# Reading the Glycine Tail: Heavy- and Light-Chain Swaps on a Sulfur Carrier Protein

A single phenylalanine stands out on this target, just ahead of the serine and paired glycines that end the chain. It is a broad, greasy side chain beside residues that have almost none. The target is the molybdopterin synthase sulfur carrier subunit from Paragonimus, and the binder is an antibody Fv, with a heavy chain (HC) and a light chain (LC). The structures and outcomes below are plausible but unconfirmed: all are computed, none measured.

Target sequence: MRELHQIKALFFGESKEIVGTSCGIIDLPAECTVRQLLDSIFDKFPKLLPLRGSLLLALDRKLIDLSDYTALYHLTSSSELAVLPPFSGG

Starting binder: VH: QVQLQESGPELVKPGASVKISCKASGYISDDDANSWVKQSNGKSLEWIGIILPALGVTNYNQKFKGKATLTVDQASSTAYMQLNSLTSEDSAVYYCVRNYLHYGSPAYWGQGTTLTVSS VL: DIVLTQSPSSIYASLGERVTLTCKASQDISKYLNWFQQKPGKSPKTLIYRASNLADGVPSRFSGGGSGQDYSLTISSLEFEDIGIYYCLQAYKSPATFGGGTRLEIK

Predicted starting complex, target first:
Amino acid sequence: MRELHQIKALFFGESKEIVGTSCGIIDLPAECTVRQLLDSIFDKFPKLLPLRGSLLLALDRKLIDLSDYTALYHLTSSSELAVLPPFSGG
Amino acid sequence: QVQLQESGPELVKPGASVKISCKASGYISDDDANSWVKQSNGKSLEWIGIILPALGVTNYNQKFKGKATLTVDQASSTAYMQLNSLTSEDSAVYYCVRNYLHYGSPAYWGQGTTLTVSS
Amino acid sequence: DIVLTQSPSSIYASLGERVTLTCKASQDISKYLNWFQQKPGKSPKTLIYRASNLADGVPSRFSGGGSGQDYSLTISSLEFEDIGIYYCLQAYKSPATFGGGTRLEIK
């Protein structure tokens, strides 16, 4: 049985507008693949699904490389996940 | 209307570094971002990168990693771009761009900073 | 990187004409497409964001449209002040990329 952490999720811009709050909680295991991170976000916040192809994530203020779904990240109870809309232009 | 005021034109020697500033005249919120664009020869446009002031998160065009460093001073509403190890290929006009993560308003462009790298 | 191809490269049109510029993306960009205008010696000015939203202070004769890979900018009735270069920009995936521009001139 894997222990789940309640990870603080921060929503910015369009993602904040879509979910209706600036802050939320996502339950995630202490060791997650990129796929698990994305699946858990969209399971909790399905309204974000239209952004799946362009959404950006930052773990503890550092962008995650979303191109490798198998990459592993270590989470603690103090970890912070920022959910960002596409922001490469205006 | 938001106005962005960039620092003035720069004439520098190869190998030097330069730091360009971009001061916003208006309110900066947690959903604001600042990006930088290079325009070469009055036509070629390249995105350099973006910084989110609320988080200090940066995202760079791979082409400019190691060349450009983006920072922000939230207290003064000023974004900075440092360019290192300058060559003549870095001669261009550099624009700061205020981006909003809400699609309720457009991007705003600074007036541009002309950089000339000459020996 | 996502390639944006603008056409035509130049337009020569008369005052009052309807003018349409196109921008084709190398993949679906889900309407994360902006249009901006650059007059000679001036900084760019955003006209359209998210494919079809008119920026504040931009005349209503400008409109944008399209989806997927195919986008357009239309000027319903060309005015002298519209002379300049028009660029599209995708904001969908990093790195953001620009079209090559369309030069608009009066006959």

Residues are numbered sequentially along each chain. The phenylalanine is target Phe87, and the tail after it is Ser88, Gly89 and Gly90. In the starting model, HC Ile50, Leu52, Asn59 and Leu101 all pack against Phe87. Nearby lie a charged patch (target Glu14, Lys16 and Glu17) and a greasy strand surface that includes target Phe12. Each mutant below is compared with the running best, which at first is the starting binder.

## The glycine tail and the second heavy-chain loop

The first mutant puts glutamate in place of HC Asn99, in CDR-H3 above the tail. It ranks about level with the running best, which stays unchanged. The Asn99 side chain hydrogen-bonds to the backbone of target Gly89. Glu99 keeps that bond, adds others to Ser88, and packs on Ser88 too. A likely reason for the lack of gain is that the new negative charge has no positive partner there.

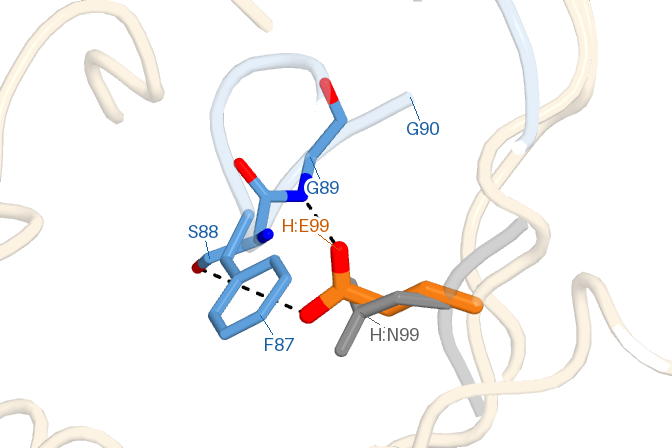
Glutamate (orange) in place of HC Asn99 (gray), with target Phe87, Ser88, Gly89 and Gly90 in blue. In every panel, a dashed line is a polar contact in that particular model; a bond that most other predictions lack is treated as absent in the text.

Next comes leucine in place of HC Pro53, in CDR-H2. This mutant is a better predicted binder and becomes the running best. Neither proline nor leucine makes a steady contact with the target, so the side chain itself doesn't explain the result. The changes appear around it: HC Val57 now packs on target Ala58, the HC Asn59 side chain hydrogen-bonds to the backbone of Phe87, and LC Leu89 packs on Gly90. The swap may act indirectly, through the shape of its loop.

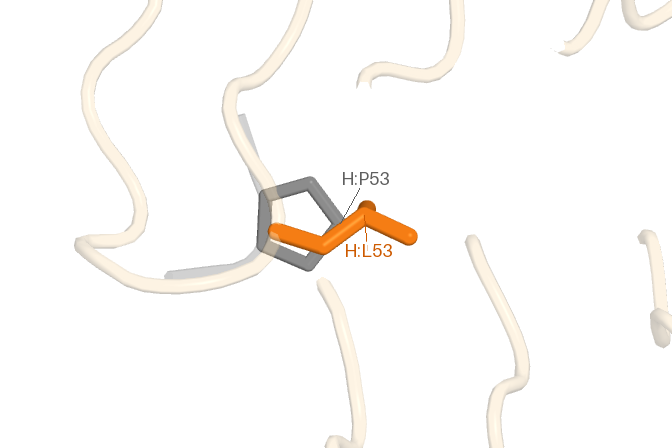
Leucine in place of HC Pro53, with no target residue close enough to be drawn.

## The charged patch and the phenylalanine pocket

Asparagine in place of HC Asp31, in CDR-H1, tests a charge while barely changing size. Predicted binding is weaker, and the swap is dropped. Asp31 hydrogen-bonds to the backbone of target Gly13, packs on that glycine, and forms a salt bridge with Lys16. Asn31 keeps everything except the salt bridge. Losing the negative charge opposite a lysine is the probable cause.

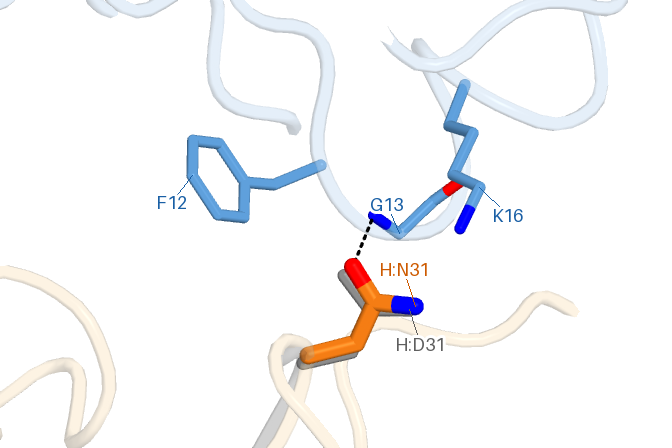
Asparagine in place of HC Asp31, near target Phe12, Gly13 and Lys16.

Valine in place of HC Leu52, in CDR-H2, trims a greasy side chain. The mutant ranks worse than the running best and is not kept. Leu52 packs on both target Phe12 and Phe87, while the shorter Val52 reaches only Phe87. The Asn59 bond to the Phe87 backbone also disappears, as does a hydrogen bond from the backbone of LC Ala91 to Ser88. Valine is probably too small to fill the space between the two aromatic rings.

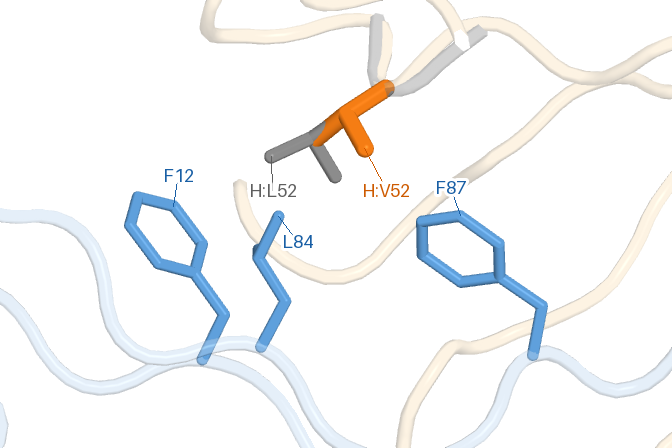
Valine in place of HC Leu52, near target Phe12, Leu84 and Phe87.

The next mutant combines three heavy-chain swaps: threonine for Asp31, serine for Ala54 and tyrosine for Leu101. It is a far poorer predicted binder, and the running best stands. Thr31 packs on target Phe12 but gives up the bond to Gly13 and the salt bridge with Lys16. Leu101, in CDR-H3, shares a backbone-to-backbone hydrogen bond with Glu14 and packs on Pro85 and Phe87; Tyr101 loses all of this and merely comes near Gly13. Position 54 sits close to Phe12 either way. Lost charge pairing and lost greasy contact both plausibly contribute, but the combination cannot divide the blame.

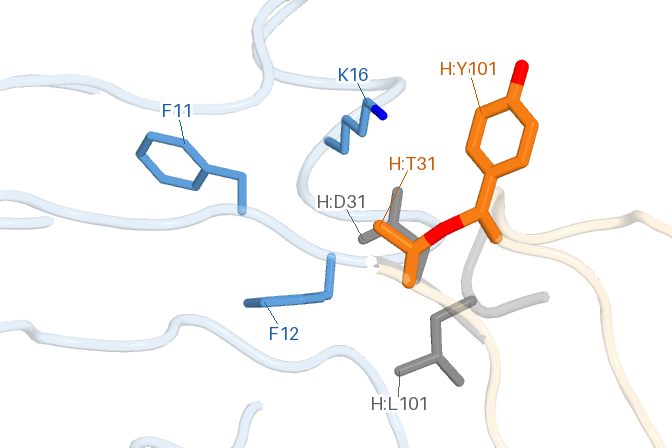
Tyrosine in place of HC Leu101 and threonine in place of HC Asp31, with the old binder laid onto the new complex and target Phe11, Phe12 and Lys16 shown.

## The acidic helix and the light-chain rim

Another triple mutant places arginine at HC Tyr103, in CDR-H3, with leucine at LC Ser94 and tyrosine at LC Ala96, both in CDR-L3. Its predicted binding is weaker, so none of the three is carried forward. Arg103 forms salt bridges with target Glu14 and Glu17, Leu94 packs on Leu56, and Tyr96 packs on Phe87 and hydrogen-bonds to its backbone. Yet the whole binder settles differently on the target: HC Trp47 leaves Ser88, and HC Asn59 leaves Phe87. The larger light-chain side chains may force that shift, though the swaps were not separated.

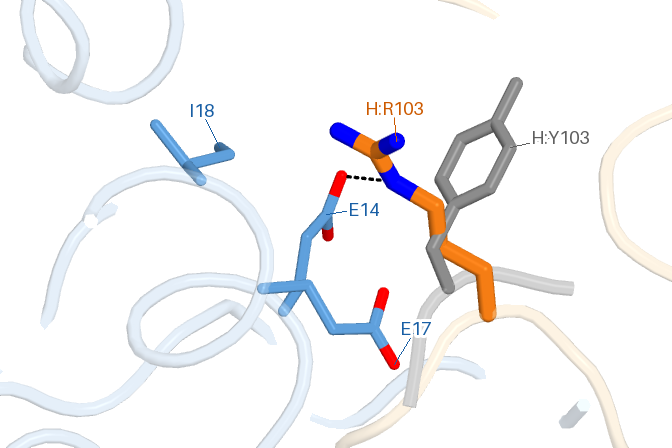
Arginine in place of HC Tyr103, near target Glu14, Glu17 and Ile18.

Alanine in place of LC Leu89, also in CDR-L3, removes most of a greasy side chain. The mutant ranks about the same, and the running best is retained. Leu89 packs on target Gly90, whereas Ala89 is only nearby. A glycine offers little surface to grip, which may be why the loss costs so little.

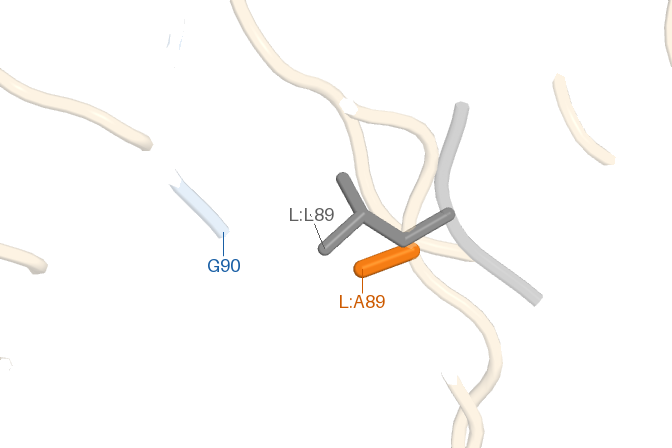
Alanine in place of LC Leu89, near target Gly90.

Glutamate in place of HC Tyr103 brings a negative charge to an acidic patch. Even so, it is expected to bind about as well as the running best, and it is not adopted. Tyr103 packs on target Glu14, and its backbone hydrogen-bonds to Glu17. Glu103 loses both contacts and sits close to Glu14, where like charges should repel; LC Tyr32 also stops packing on Glu14. The contacts suggest a penalty, and they don't explain why none appears.

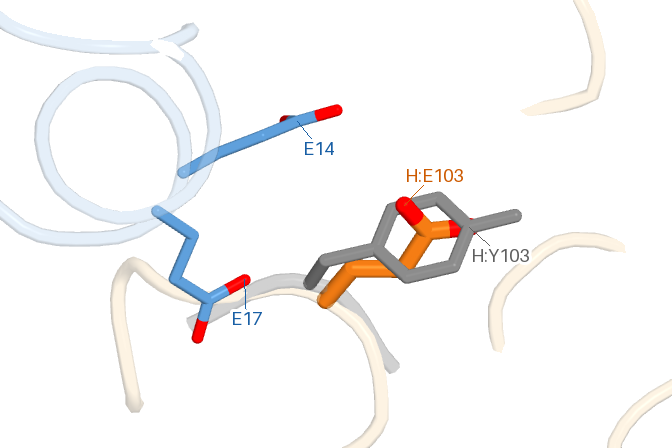
Glutamate in place of HC Tyr103, near target Glu14 and Glu17.

## The tip of CDR-H3 and the tail's far side

Glycine in place of HC His102 strips a side chain from the tip of CDR-H3. This mutant is predicted to strengthen binding and is the new running best. His102 hydrogen-bonds to target Glu17 and packs on it, while Gly102 only lies close to Gly13, Glu14 and Glu17. HC Leu101 also loses its packing on Pro85, and LC Tyr32 its packing on Glu14. Fewer contacts would not suggest a gain, but the loop may simply do better here without a side chain.

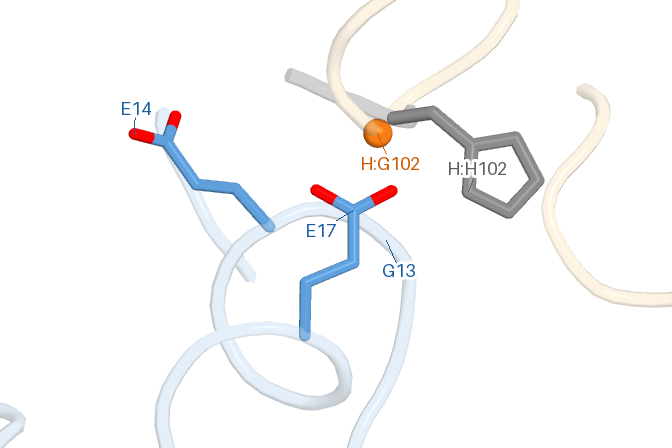
Glycine in place of HC His102, near target Gly13, Glu14 and Glu17.

Serine in place of LC Ala91, in CDR-L3, adds a small polar group. Predicted binding is essentially unchanged, and alanine stays. In both versions the residue's backbone hydrogen-bonds to target Ser88, and in the mutant LC Lys93 gains a bond to the backbone of Gly53. Because the backbone makes the main contact, the side chain probably matters little.

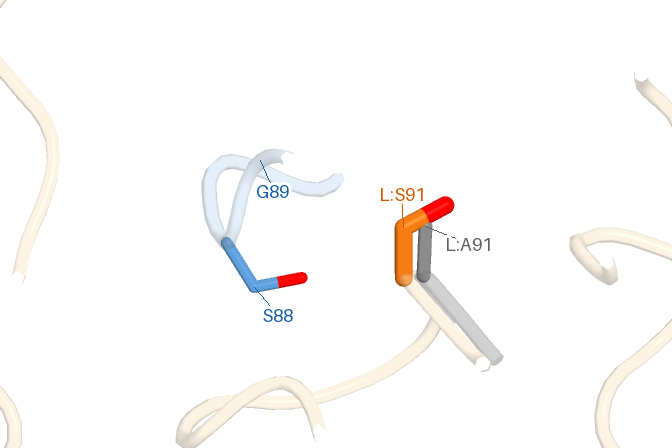
Serine in place of LC Ala91, near target Ser88 and Gly89.

Three heavy-chain swaps follow together: leucine for Ser35, tyrosine for Gly102 and glycine for Ala107. The mutant ranks worse, and the running best holds. Leu35 packs on target Ser88 and Gly89, Tyr102 packs on Gly13, and position 107 stays near Gly90 without gripping it. Against these gains, the Asn59 bond to the Phe87 backbone, the Tyr103 backbone bond to Glu17 and the LC Arg50 salt bridge with Glu14 all vanish. Added bulk may cost these polar contacts, but no single swap can be blamed.

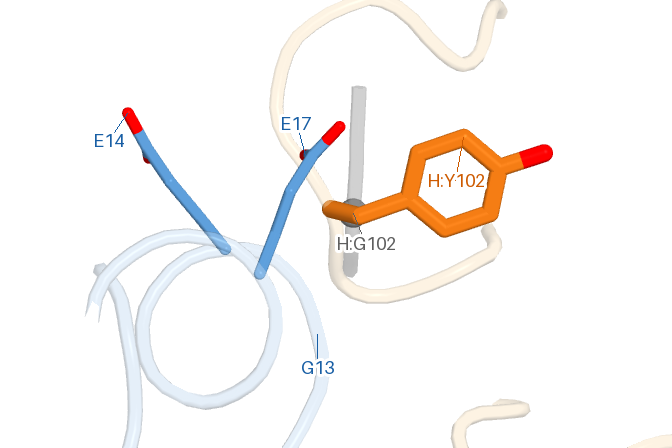
Tyrosine in place of HC Gly102, near target Gly13, Glu14 and Glu17.

## Polar anchors and the strand surface

Leucine for HC Asn59, glutamine for HC Ala107 and phenylalanine for LC Tyr32 make up the next mutant. It is expected to be a weaker binder and is set aside. Leu59 still packs on target Leu63 and Phe87 but cannot make the side-chain bond to the Phe87 backbone. Phe32 still packs on Pro86 but lacks the hydroxyl that bonds to Glu14. Gln107 does gain a bond to the backbone of Gly90. The lost polar groups are the likelier cause, with their shares unknown.

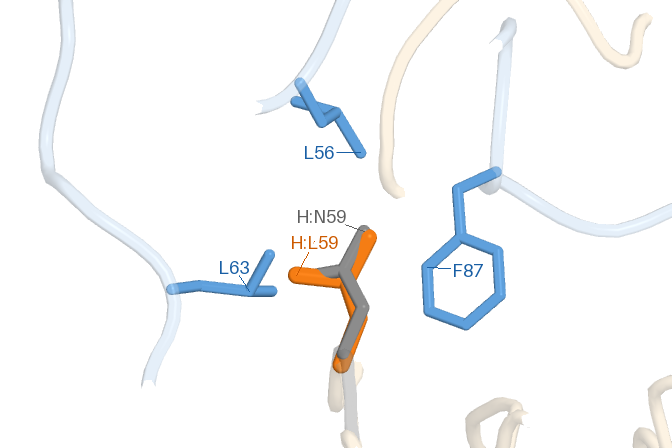
Leucine in place of HC Asn59, near target Leu56, Leu63 and Phe87.

Tyrosine in place of HC Leu55, in CDR-H2, offers a larger, partly polar side chain to the strand surface. It ranks level with the running best, so leucine remains. Leu55 packs on target Phe12 and Arg61. Tyr55 keeps both, reaches Leu10 and Ala82, and hydrogen-bonds to Glu80, while its backbone bonds to Arg61. HC Val57 loses Ala58 in exchange. That small loss hardly seems to offset so much, and the contacts leave the tie unexplained.

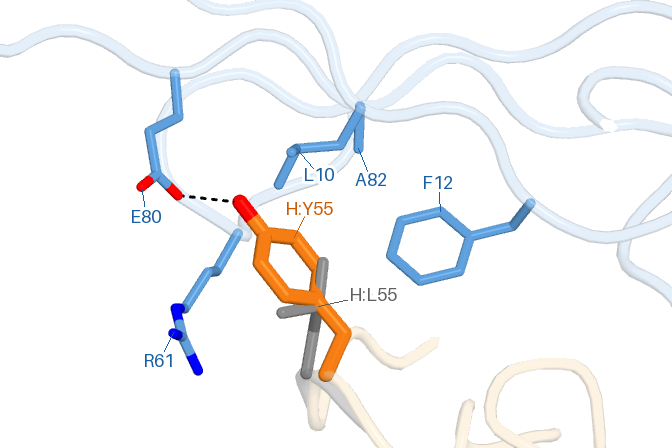
Tyrosine in place of HC Leu55, near target Leu10, Phe12, Arg61, Glu80 and Ala82.

Alanine in place of HC Gly102 adds just a methyl group at the CDR-H3 tip. The mutant is a poorer predicted binder, and glycine stays. Ala102 packs on target Gly13, and HC Leu101 regains Pro85, so the contacts alone point the other way. Perhaps even a methyl group is unwelcome at this point in the loop.

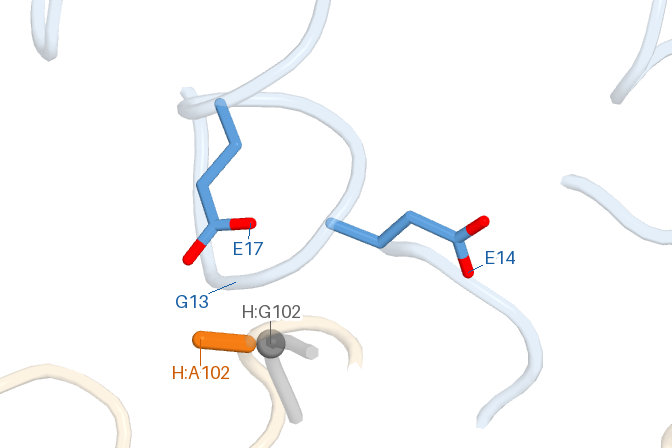
Alanine in place of HC Gly102, near target Gly13, Glu14 and Glu17.

Leucine for Ile51, glutamate for Leu55 and phenylalanine for Val57 change CDR-H2 together. Predicted binding is weaker, and all three are dropped. Glu55 forms a salt bridge with target Arg61 and still packs on Phe12. Phe57 spreads over Phe12, Ala58, Arg61, Ala82, Leu84 and Phe87 but leaves Leu63. Position 51 barely changes. The new contacts do not explain the decline; the bulk of Phe57 may strain the fit, though nothing here isolates it.

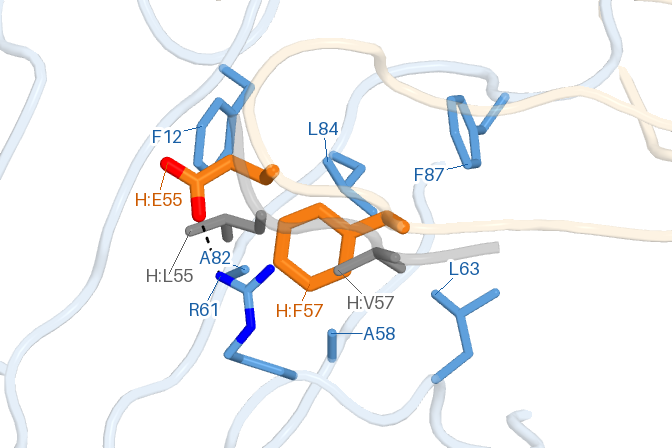
Phenylalanine in place of HC Val57 and glutamate in place of HC Leu55, near target Phe12, Ala58, Arg61, Leu63, Ala82, Leu84 and Phe87.

Isoleucine for HC Val57, arginine for HC Tyr103 and alanine for LC Ser94 arrive as one mutant. It ranks better and becomes the running best. Ile57 packs on the same target residues as valine: Ala58, Arg61 and Leu63. Arg103 packs on Glu14 and forms a salt bridge with it, while its backbone keeps the bond to Glu17. Ala94 only sits near Phe87 and Ser88. Opposite charges at Glu14 offer the clearest reason, but the three swaps share the credit.

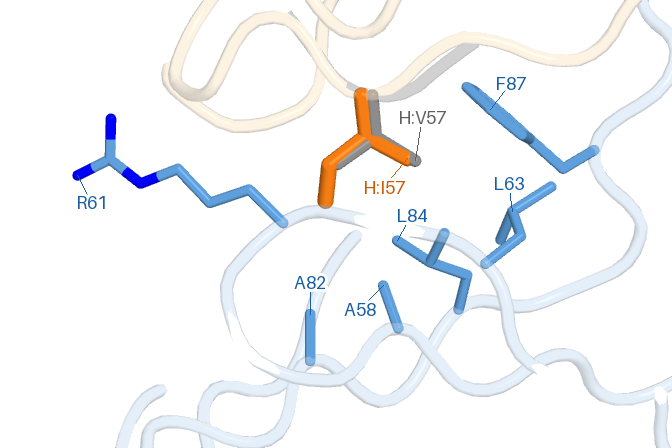
Isoleucine in place of HC Val57, near target Ala58, Arg61, Leu63, Ala82, Leu84 and Phe87.

Serine in place of LC Asn34, in CDR-L1, exchanges one polar side chain for a smaller one. The result is predicted binding about equal to that of the running best, which is kept. Asn34 lies near target Gly90 without a firm contact, and Ser34 hydrogen-bonds to that glycine's backbone. Why the added bond brings no gain is not clear from the contacts.

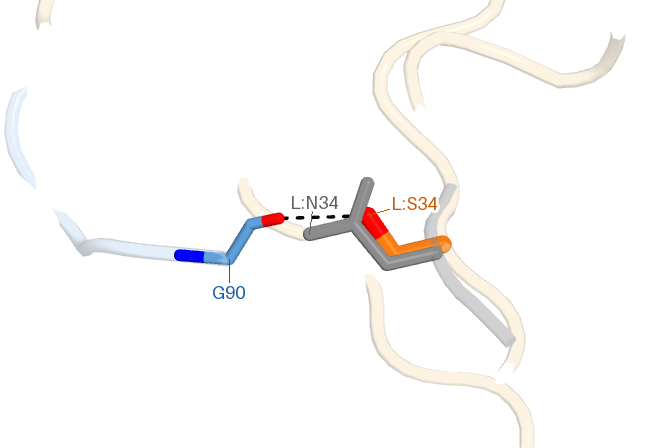
Serine in place of LC Asn34, near target Gly90.

## The assembled interface

The overall best is therefore the mutant carrying HC Leu53, Ile57, Gly102 and Arg103 with LC Ala94. It ranks far better than the starting binder, and the model is confident in its interface, though real binding remains unknown.

Final binder: VH: QVQLQESGPELVKPGASVKISCKASGYISDDDANSWVKQSNGKSLEWIGIILLALGITNYNQKFKGKATLTVDQASSTAYMQLNSLTSEDSAVYYCVRNYLGRGSPAYWGQGTTLTVSS VL: DIVLTQSPSSIYASLGERVTLTCKASQDISKYLNWFQQKPGKSPKTLIYRASNLADGVPSRFSGGGSGQDYSLTISSLEFEDIGIYYCLQAYKAPATFGGGTRLEIK

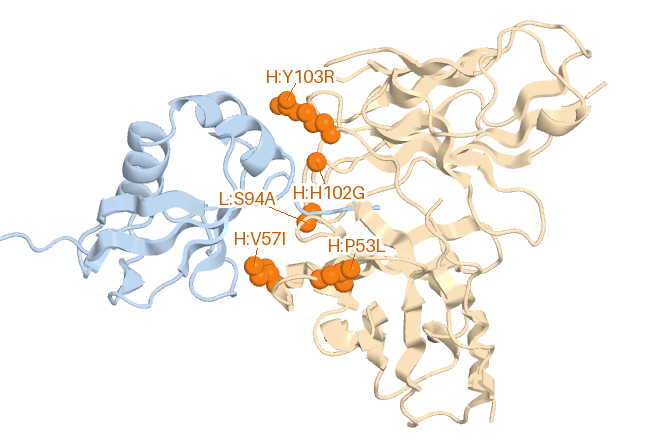
The whole final complex, with the target in pale blue, the binder in pale orange, and the side chains that differ from the start as orange spheres.

## What this target wants from a binder

The predictions favor greasy side chains around target Phe87 and Phe12. HC Leu52 should keep its length, since valine alone weakens predicted binding. HC Leu101 also looks valuable, though its only replacement came within a group. At HC 57, a medium-sized greasy residue is a sensible choice; phenylalanine appeared only in a losing combination.

Around the charged patch, the predictions favor a negative side chain at HC 31, facing Lys16. LC Arg50 pairs with Glu14 in the final model, and arginine at HC 103 can do so too. That arginine appeared in both a weaker and a stronger combination, and glutamate there made no difference, so its own value is unsettled.

At the tip of CDR-H3, glycine is favored at HC 102: histidine and alanine each rank below it, and tyrosine appeared in a weaker group. Leucine is favored at HC 53, although it touches nothing.

Near the tail, polar side chains that reach the backbone, such as HC Asn59, seem worth keeping, as does the hydroxyl of LC Tyr32, though those two were only changed together. HC 55 and 99 and LC 34, 89 and 91 each tolerate the single swap tried. The main things to avoid are losing the charge at HC 31, shortening HC Leu52, and assuming that more contacts always mean stronger predicted binding.